# Changing a nanobody against a MerR-type protein

The target is an HTH merR-type domain-containing protein from Candidatus Roizmanbacteria.

Target sequence: MSDKPKNQPSVSLDNLPDLMTIKEVSHLLRVSPLTIKRWGKKGKLPAIRINSRGDRRYKKEVILRLLGEEKKEE

Starting nanobody, numbered sequentially along the chain: EVQLQASGGGLVQPGGSLRLSCAASGILLSRAMTSWYRQAPGKQREVVATIFAGGGTDYQDSVEGRFTISRDMAKNTVYLQMNSLKPEDTAVYFCNAIVHRGLIEDYWGQGTQVTVSS

Predicted structure:
Amino acid sequence: MSDKPKNQPSVSLDNLPDLMTIKEVSHLLRVSPLTIKRWGKKGKLPAIRINSRGDRRYKKEVILRLLGEEKKEE
Amino acid sequence: EVQLQASGGGLVQPGGSLRLSCAASGILLSRAMTSWYRQAPGKQREVVATIFAGGGTDYQDSVEGRFTISRDMAKNTVYLQMNSLKPEDTAVYFCNAIVHRGLIEDYWGQGTQVTVSS
């Protein structure tokens, strides 16, 4: 039987890069790069392609939308 | 204090069904990205289903069409309905929530054992 996974330390938004690699997103969201690619294919997490090889980058703003960022009003 | 409590595991025959529950206190699951993970002995933990804060869902290919993730906002609970269970679904299942409230924080519930055997 596996023990309950340990919580990750809290992460400040100021400490996140504006453009994140797939490894960075994978660490933040606790999911594999394969899952992140699947979310991109389904339109949930669009990536920016940054070279002729199609390497992926992810805008921090897009990542925060998956988490239901609450917009402050007033 | 944030707590997640997973329940609903058990022993079931192949083809059977179970519903897992993940009840939360201290956070609103309507404002969280909630996932079910599973881990079989000797294997890496893997995500099987996710419900995003906006209500969209995603499933691992091996469970799509058989598992359904849902939530009940009044009870602050996320469910995993598991149908057509197979021996390879045998694992400890965990719920995880990632919340964004100025900081990004994640929380895990204790595991609940699911065993599918003839």

All structures and binding effects here are computed predictions, not experimental measurements.

## A32S + A53G + H100Y + L103S

In the A32S + A53G + H100Y + L103S variant, predicted binding is about as strong as in the starting design, which remains the running best. Binder Ser32 and Gly53 gain backbone hydrogen bonds to target Leu67 and Leu66, respectively. In CDR3, however, Tyr100 loses target Leu67 and Ser103 only grazes target Ser10 and Ser12, so gains and losses may cancel.

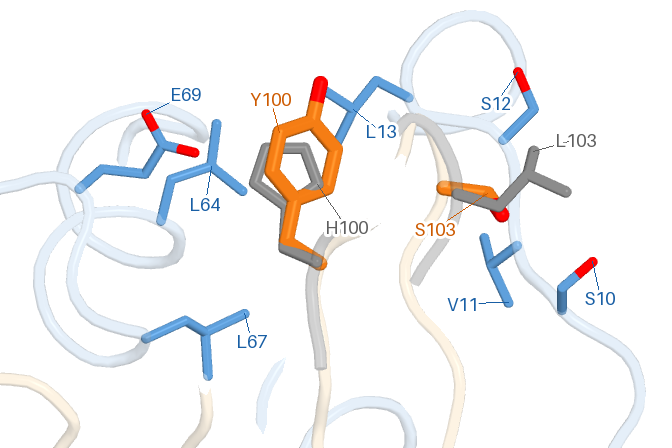
H100Y and L103S near target Ser10, Ser12, Leu13 and Leu64, with old side chains gray, new ones orange and target residues blue. Each close-up shows one of several predicted models, with close polar atoms joined by dashes; the text follows the consensus of the predictions, so the two can differ.

## F52W + D58N + L103I

The predicted affinity conferred by F52W + D58N + L103I trails far behind that of the running best. The variant cannot be placed reliably, so we have only the old contacts. Binder Asp58 forms salt bridges with target Arg38 and Lys42, while binder Phe52 lies against target Trp39, Lys44 and Leu66. Removing the charge or enlarging the ring could disrupt this patch.

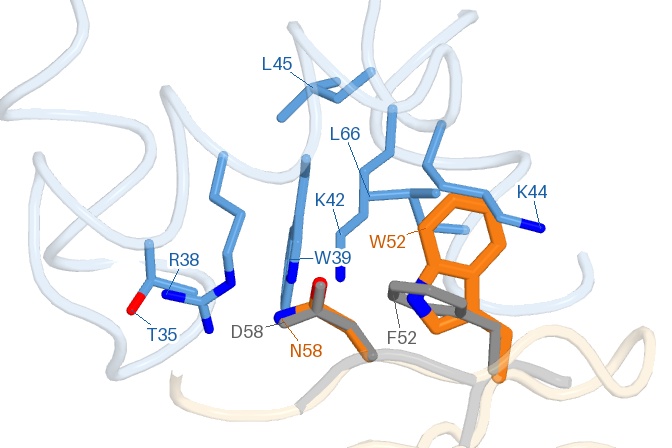
D58N and F52W laid onto the earlier pose, beside target Arg38, Trp39, Lys42 and Leu66.

## T50V + F52M + D58S + E105N

Predicted affinity for the T50V + F52M + D58S + E105N variant goes down. Again no dependable pose emerges. Binder Thr50, Phe52 and Asp58 all meet target Trp39 in the running best, and losing both an aromatic ring and a carboxylate there is a plausible cost.

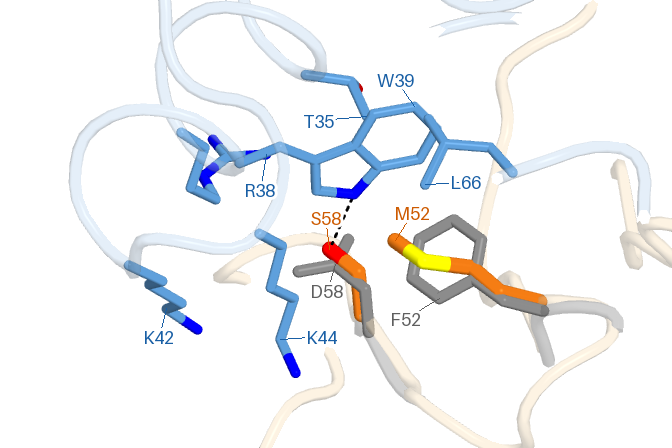
D58S and F52M with target Arg38, Trp39, Lys42 and Leu66.

## R31K + L103R + I104V

R31K + L103R + I104V leaves the binder's modelled hold about as it was. Binder Arg103 adds hydrogen bonds to target Ser10, but binder Lys31 gives up target Glu70. The shorter Val104 of the binder loses target Leu67 while keeping its backbone bond to target Val11. Nothing is carried forward.

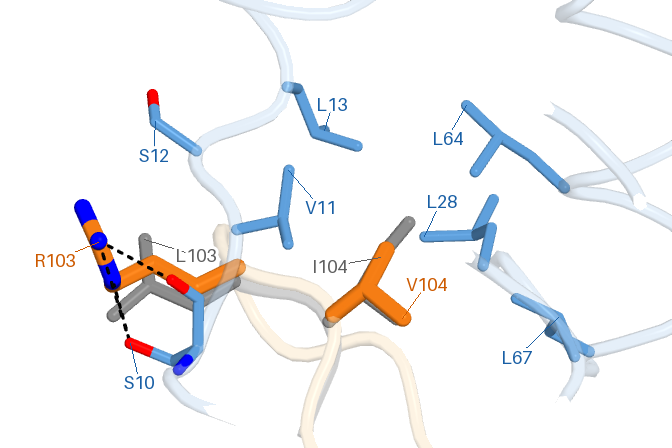
I104V and L103R among target Ser10, Val11, Leu13 and Leu28.

## S30R + A32N + L103R + D106N

Grafting S30R + A32N + L103R + D106N onto the running best improves its predicted grip, and all four changes are kept. Binder Arg103 again hydrogen-bonds to target Ser10, as a leucine side chain cannot. Binder Arg30 has no lasting contact, Asn32 only brushes the target, and Asn106 forfeits the salt bridge to target Arg30. Since L103R also appeared in a tie, the contacts do not clearly explain the gain.

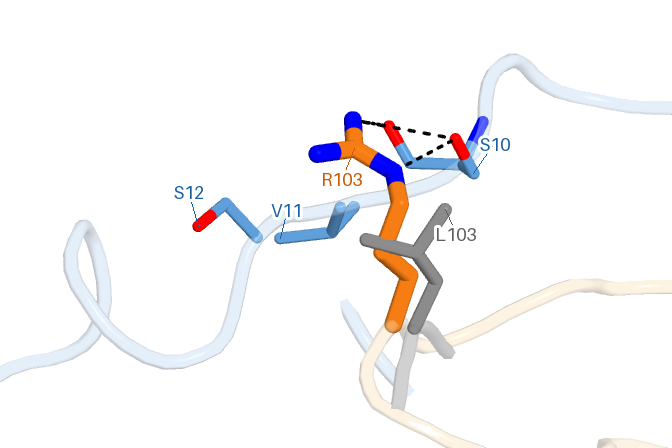
L103R beside target Ser10, Val11 and Ser12.

## H100S + I104V + N106D

Introducing H100S + I104V + N106D is expected to leave binding roughly intact, so the running best stands. Binder Asp106 recovers its salt bridge to target Arg30. Binder Ser100 hydrogen-bonds to target Glu69 but loses the histidine's packing against target Leu13 and Leu64, perhaps an even trade.

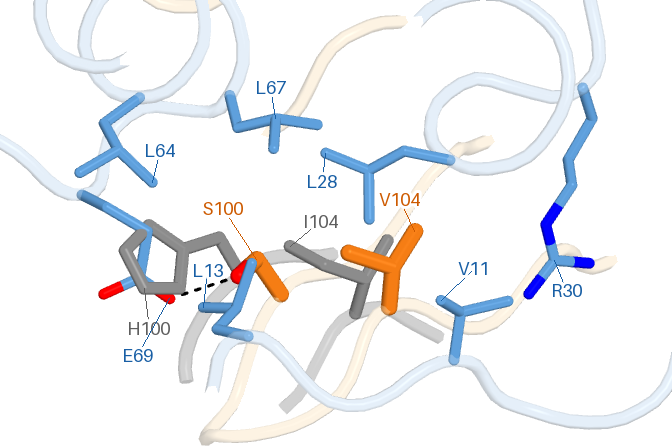
I104V and H100S with target Leu13, Leu28, Leu64 and Glu69.

## D58S + I104Q

In the D58S + I104Q variant, the computed bond with the target is far weaker than in the running best. No trustworthy pose is found. Serine cannot make the salt bridges of binder Asp58, and glutamine puts a polar amide where binder Ile104 sat among target Leu13, Leu28 and Leu67. Either could be costly.

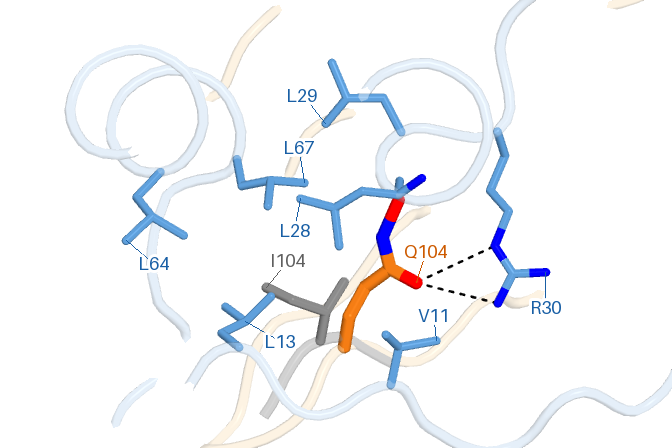
I104Q with target Val11, Leu13, Leu28 and Leu67.

## N32S + H100R + R103G + N106D

The predicted affinity conferred by N32S + H100R + R103G + N106D about equals that of the running best, which is retained. Binder Gly103 loses the bonds to target Ser10, while binder Asp106 regains target Arg30, possibly in compensation. Binder Arg100 preserves the backbone bond to target Glu70, which needs no histidine ring.

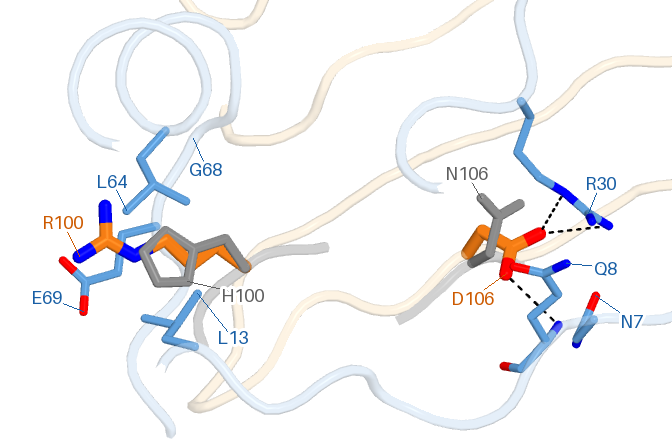
H100R and N106D near target Gln8, Arg30, Leu64 and Glu69.

## G26R + R31F + D58P + R101Y

Predicted affinity for the G26R + R31F + D58P + R101Y variant drops. Binder Pro58 still touches target Trp39 but loses the hydrogen bond to it and the salt bridges to target Arg38 and Lys42. Binder Tyr101 loses the arginine's pairing with target Glu70. These missing charge pairs probably matter, and binder Arg26 and Phe31 offer no stable contact in return.

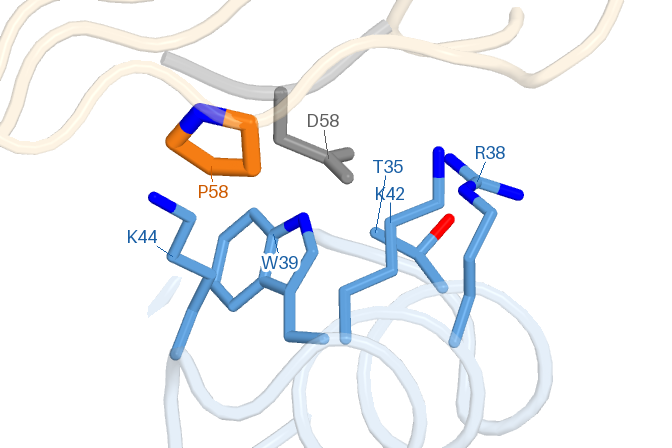
D58P facing target Arg38, Trp39 and Lys42.

## G56S + H100S + R103G

G56S + H100S + R103G leaves the computed hold much as it was and is not adopted. Binder Ser56 now rests against target Lys44. Binder Ser100 and Gly103 shed their predecessors' packing, though the backbone bond from Ser100 to target Glu70 survives. Neither large CDR3 side chain appears essential.

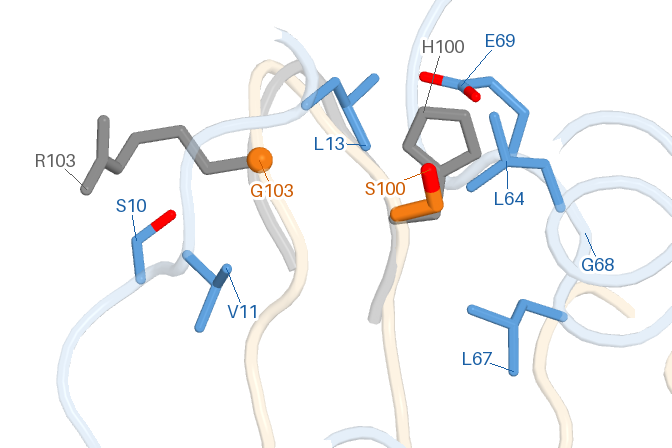
H100S and R103G with target Ser10, Leu13, Leu64 and Glu69.

## M33Y + I104V + E105I

Grafting M33Y + I104V + E105I onto the running best greatly improves its modelled grip, and all three are carried forward. Binder Tyr33 keeps the methionine's contacts with target Trp39 and Leu67, where an aromatic ring may fit better. Binder Val104 retains target Val11 and Leu28 but loses Leu13 and Leu67. Binder Ile105 makes little contact, though it removes a negative charge near target Glu70.

CDR1 also engages the target's tail: binder Leu28 bonds to the backbone of target Lys71, and binder Asn32 to that of target Glu69. I104V featured in earlier ties, which points toward the other two changes, but neither is isolated.

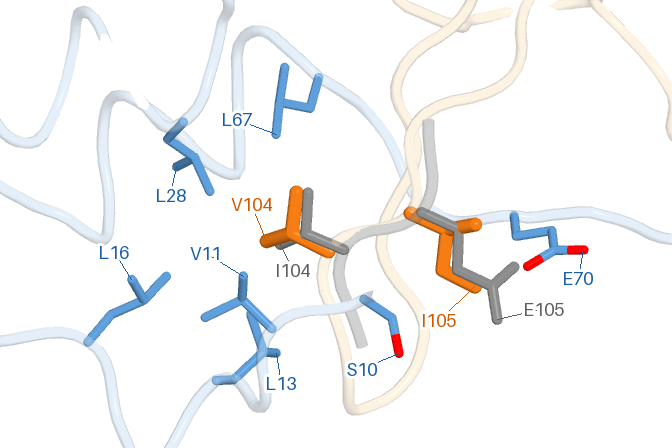
I104V and E105I near target Ser10, Val11, Leu28 and Glu70.

## A53S + D58E + Y107H

Introducing A53S + D58E + Y107H is predicted to lower binding sharply, and the pose becomes uncertain. In the running best, binder Ala53 pairs with the backbone of target Leu66, and binder Tyr107 hydrogen-bonds to target Glu70. Binder Glu58 keeps the aspartate's charge on a longer side chain, and we cannot tell which change does the damage.

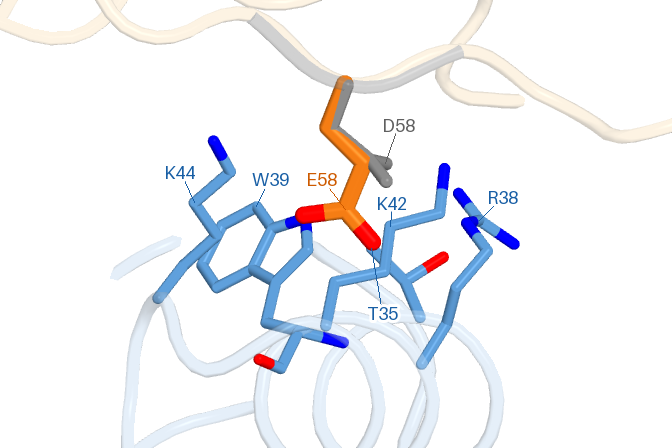
D58E laid onto the earlier pose, beside target Arg38, Trp39 and Lys42.

## T34R + G56S

Predicted affinity for the T34R + G56S variant goes up, making it the running best. Direct contacts do not explain this: binder Arg34 has no steady partner on the target, and binder Ser56, like the glycine, only skims target Lys44. The effect may be indirect, since binder Asn32 gains hydrogen bonds to the backbone of target Leu67 and Gly68.

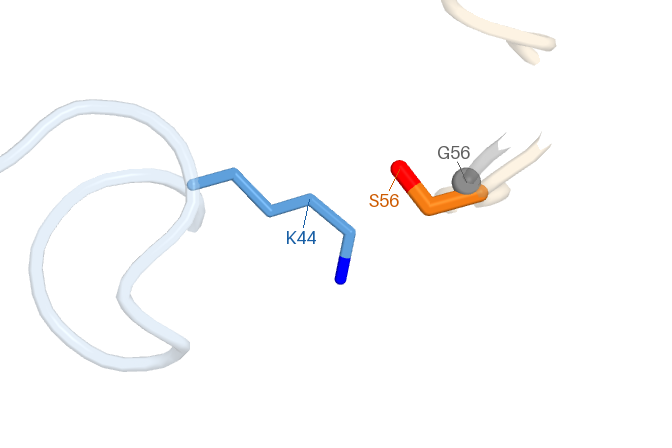
G56S beside target Lys44.

## L28D + D58G + Y59R

L28D + D58G + Y59R leaves the predicted hold looser than in the running best. Binder Asp28 loses the leucine's packing along target Lys71 to Glu73 and its backbone bond to Lys71. Binder Gly58 loses the salt bridges, and binder Arg59 the backbone bond to target Arg38. Binder Asp61 picks up that arginine, apparently without making up the loss.

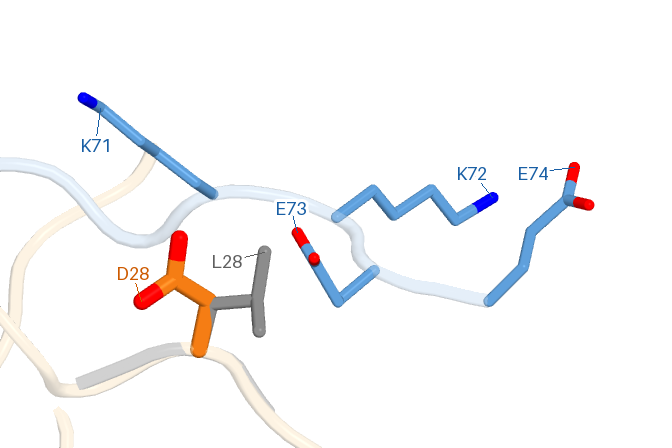
L28D alongside target Lys71, Lys72, Glu73 and Glu74.

## G26R + R31K + G102F + N106P

Grafting G26R + R31K + G102F + N106P onto the running best greatly loosens its computed grip. The pose shifts, binder Phe102 loses the glycine's backbone bond to target Leu13, and binder Pro106 loses the asparagine's bond to target Leu28. Replacing glycine and introducing proline both restrict the backbone, which may distort CDR3. CDR1 also loses bonds to the target's tail.

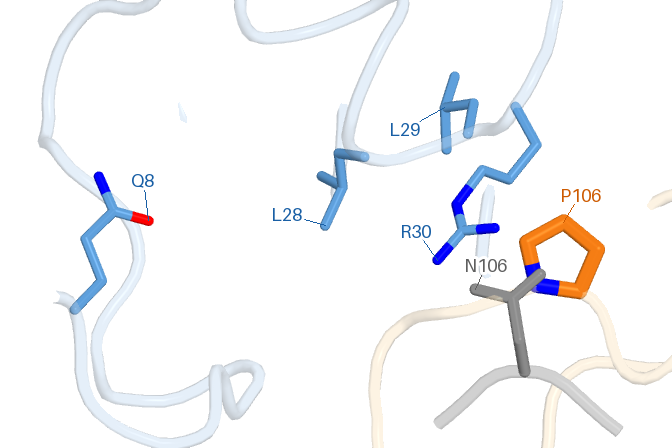
N106P with target Gln8, Leu28, Leu29 and Arg30.

## G26E + L28I + D58E

The modelled affinity conferred by G26E + L28I + D58E trails that of the running best. Binder Glu58 keeps the salt bridges and the hydrogen bond to target Trp39, so the trouble may lie in CDR1. There the β-branched Ile28 lets go of the target's tail, and binder Glu26 could be repelled by target Glu73.

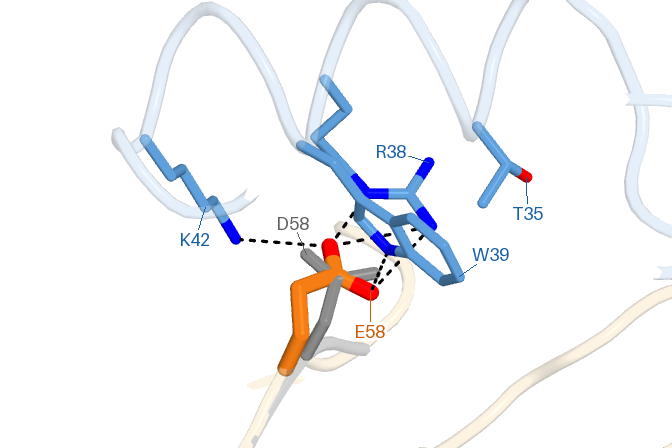
D58E facing target Arg38, Trp39 and Lys42.

## N32A + Y33M + V104I

Predicted affinity for the N32A + Y33M + V104I variant, which restores three starting residues, goes down. Binder Ala32 lacks the amide that bonded to the backbone of target Leu67, Gly68 and Glu69, and binder Met33 loses its position's backbone bond to target Leu67. Binder Ile104 regains target Leu13, but the CDR1 losses seem to outweigh that.

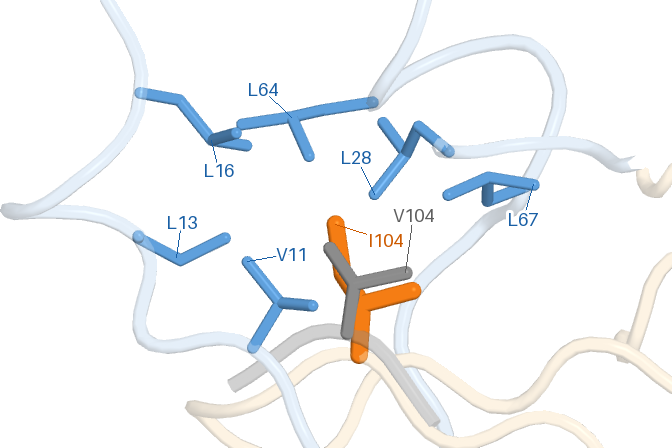
V104I among target Val11, Leu13, Leu28 and Leu67.

## G26R + I27K + G102Y + Y107H

Introducing G26R + I27K + G102Y + Y107H is expected to lower binding greatly. Binder Tyr102, like phenylalanine earlier, loses the backbone bond to target Leu13, suggesting that this position suits glycine. Binder Lys27 loses the isoleucine's contact with target Glu70, and neighbouring CDR1 bonds to the tail disappear. A new hydrogen bond from binder His107 to target Asn7 does not rescue the variant.

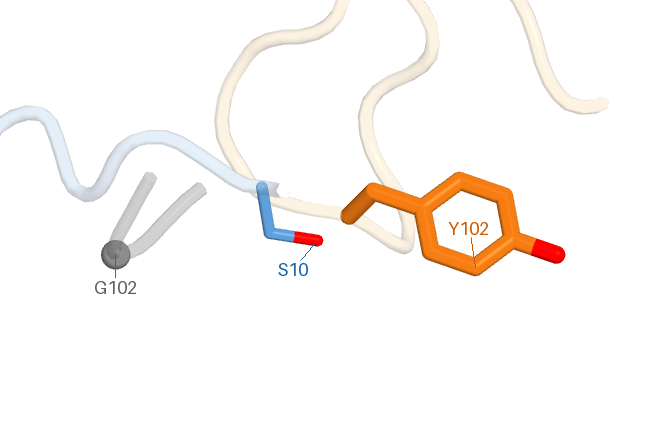
G102Y near target Ser10, with the old binder laid onto the new pose.

## The final design and what the target favors

The overall best is the T34R + G56S variant, carrying S30R + A32N + M33Y + T34R + G56S + L103R + I104V + E105I + D106N relative to the start. Its predicted binding is far better than the starting design's, and its interface is modelled with confidence.

Final sequence: EVQLQASGGGLVQPGGSLRLSCAASGILLRRNYRSWYRQAPGKQREVVATIFAGGSTDYQDSVEGRFTISRDMAKNTVYLQMNSLKPEDTAVYFCNAIVHRGRVINYWGQGTQVTVSS

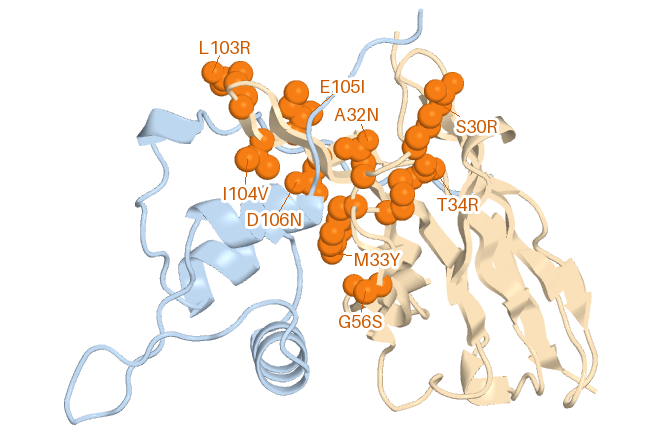
The final complex, with the target pale blue, the binder pale orange and side chains that differ from the start as orange spheres.

The predictions favor aspartate at binder position 58, facing target Arg38, Trp39 and Lys42, with binder Phe52 and Tyr33 supplying aromatic rings against that tryptophan. Every variant replacing Asp58 fares worse, although each carries other changes too.

They also favor a CDR1 that holds the target's tail through hydrophobic Ile27 and Leu28 and the amide of Asn32. In CDR3, they favor glycine at 102 and valine or isoleucine at 104, pairing with the backbone of target Leu13 and Val11, respectively. Binder positions 100 and 103 are tolerant, and 106 accepts asparagine or aspartate. Framework contacts such as binder Tyr37 and Trp108 remain untested.

On the evidence of these combined changes, the predictions argue against bulky rings at binder position 102, proline at 106, a polar side chain at 104 and charges at 26 to 28.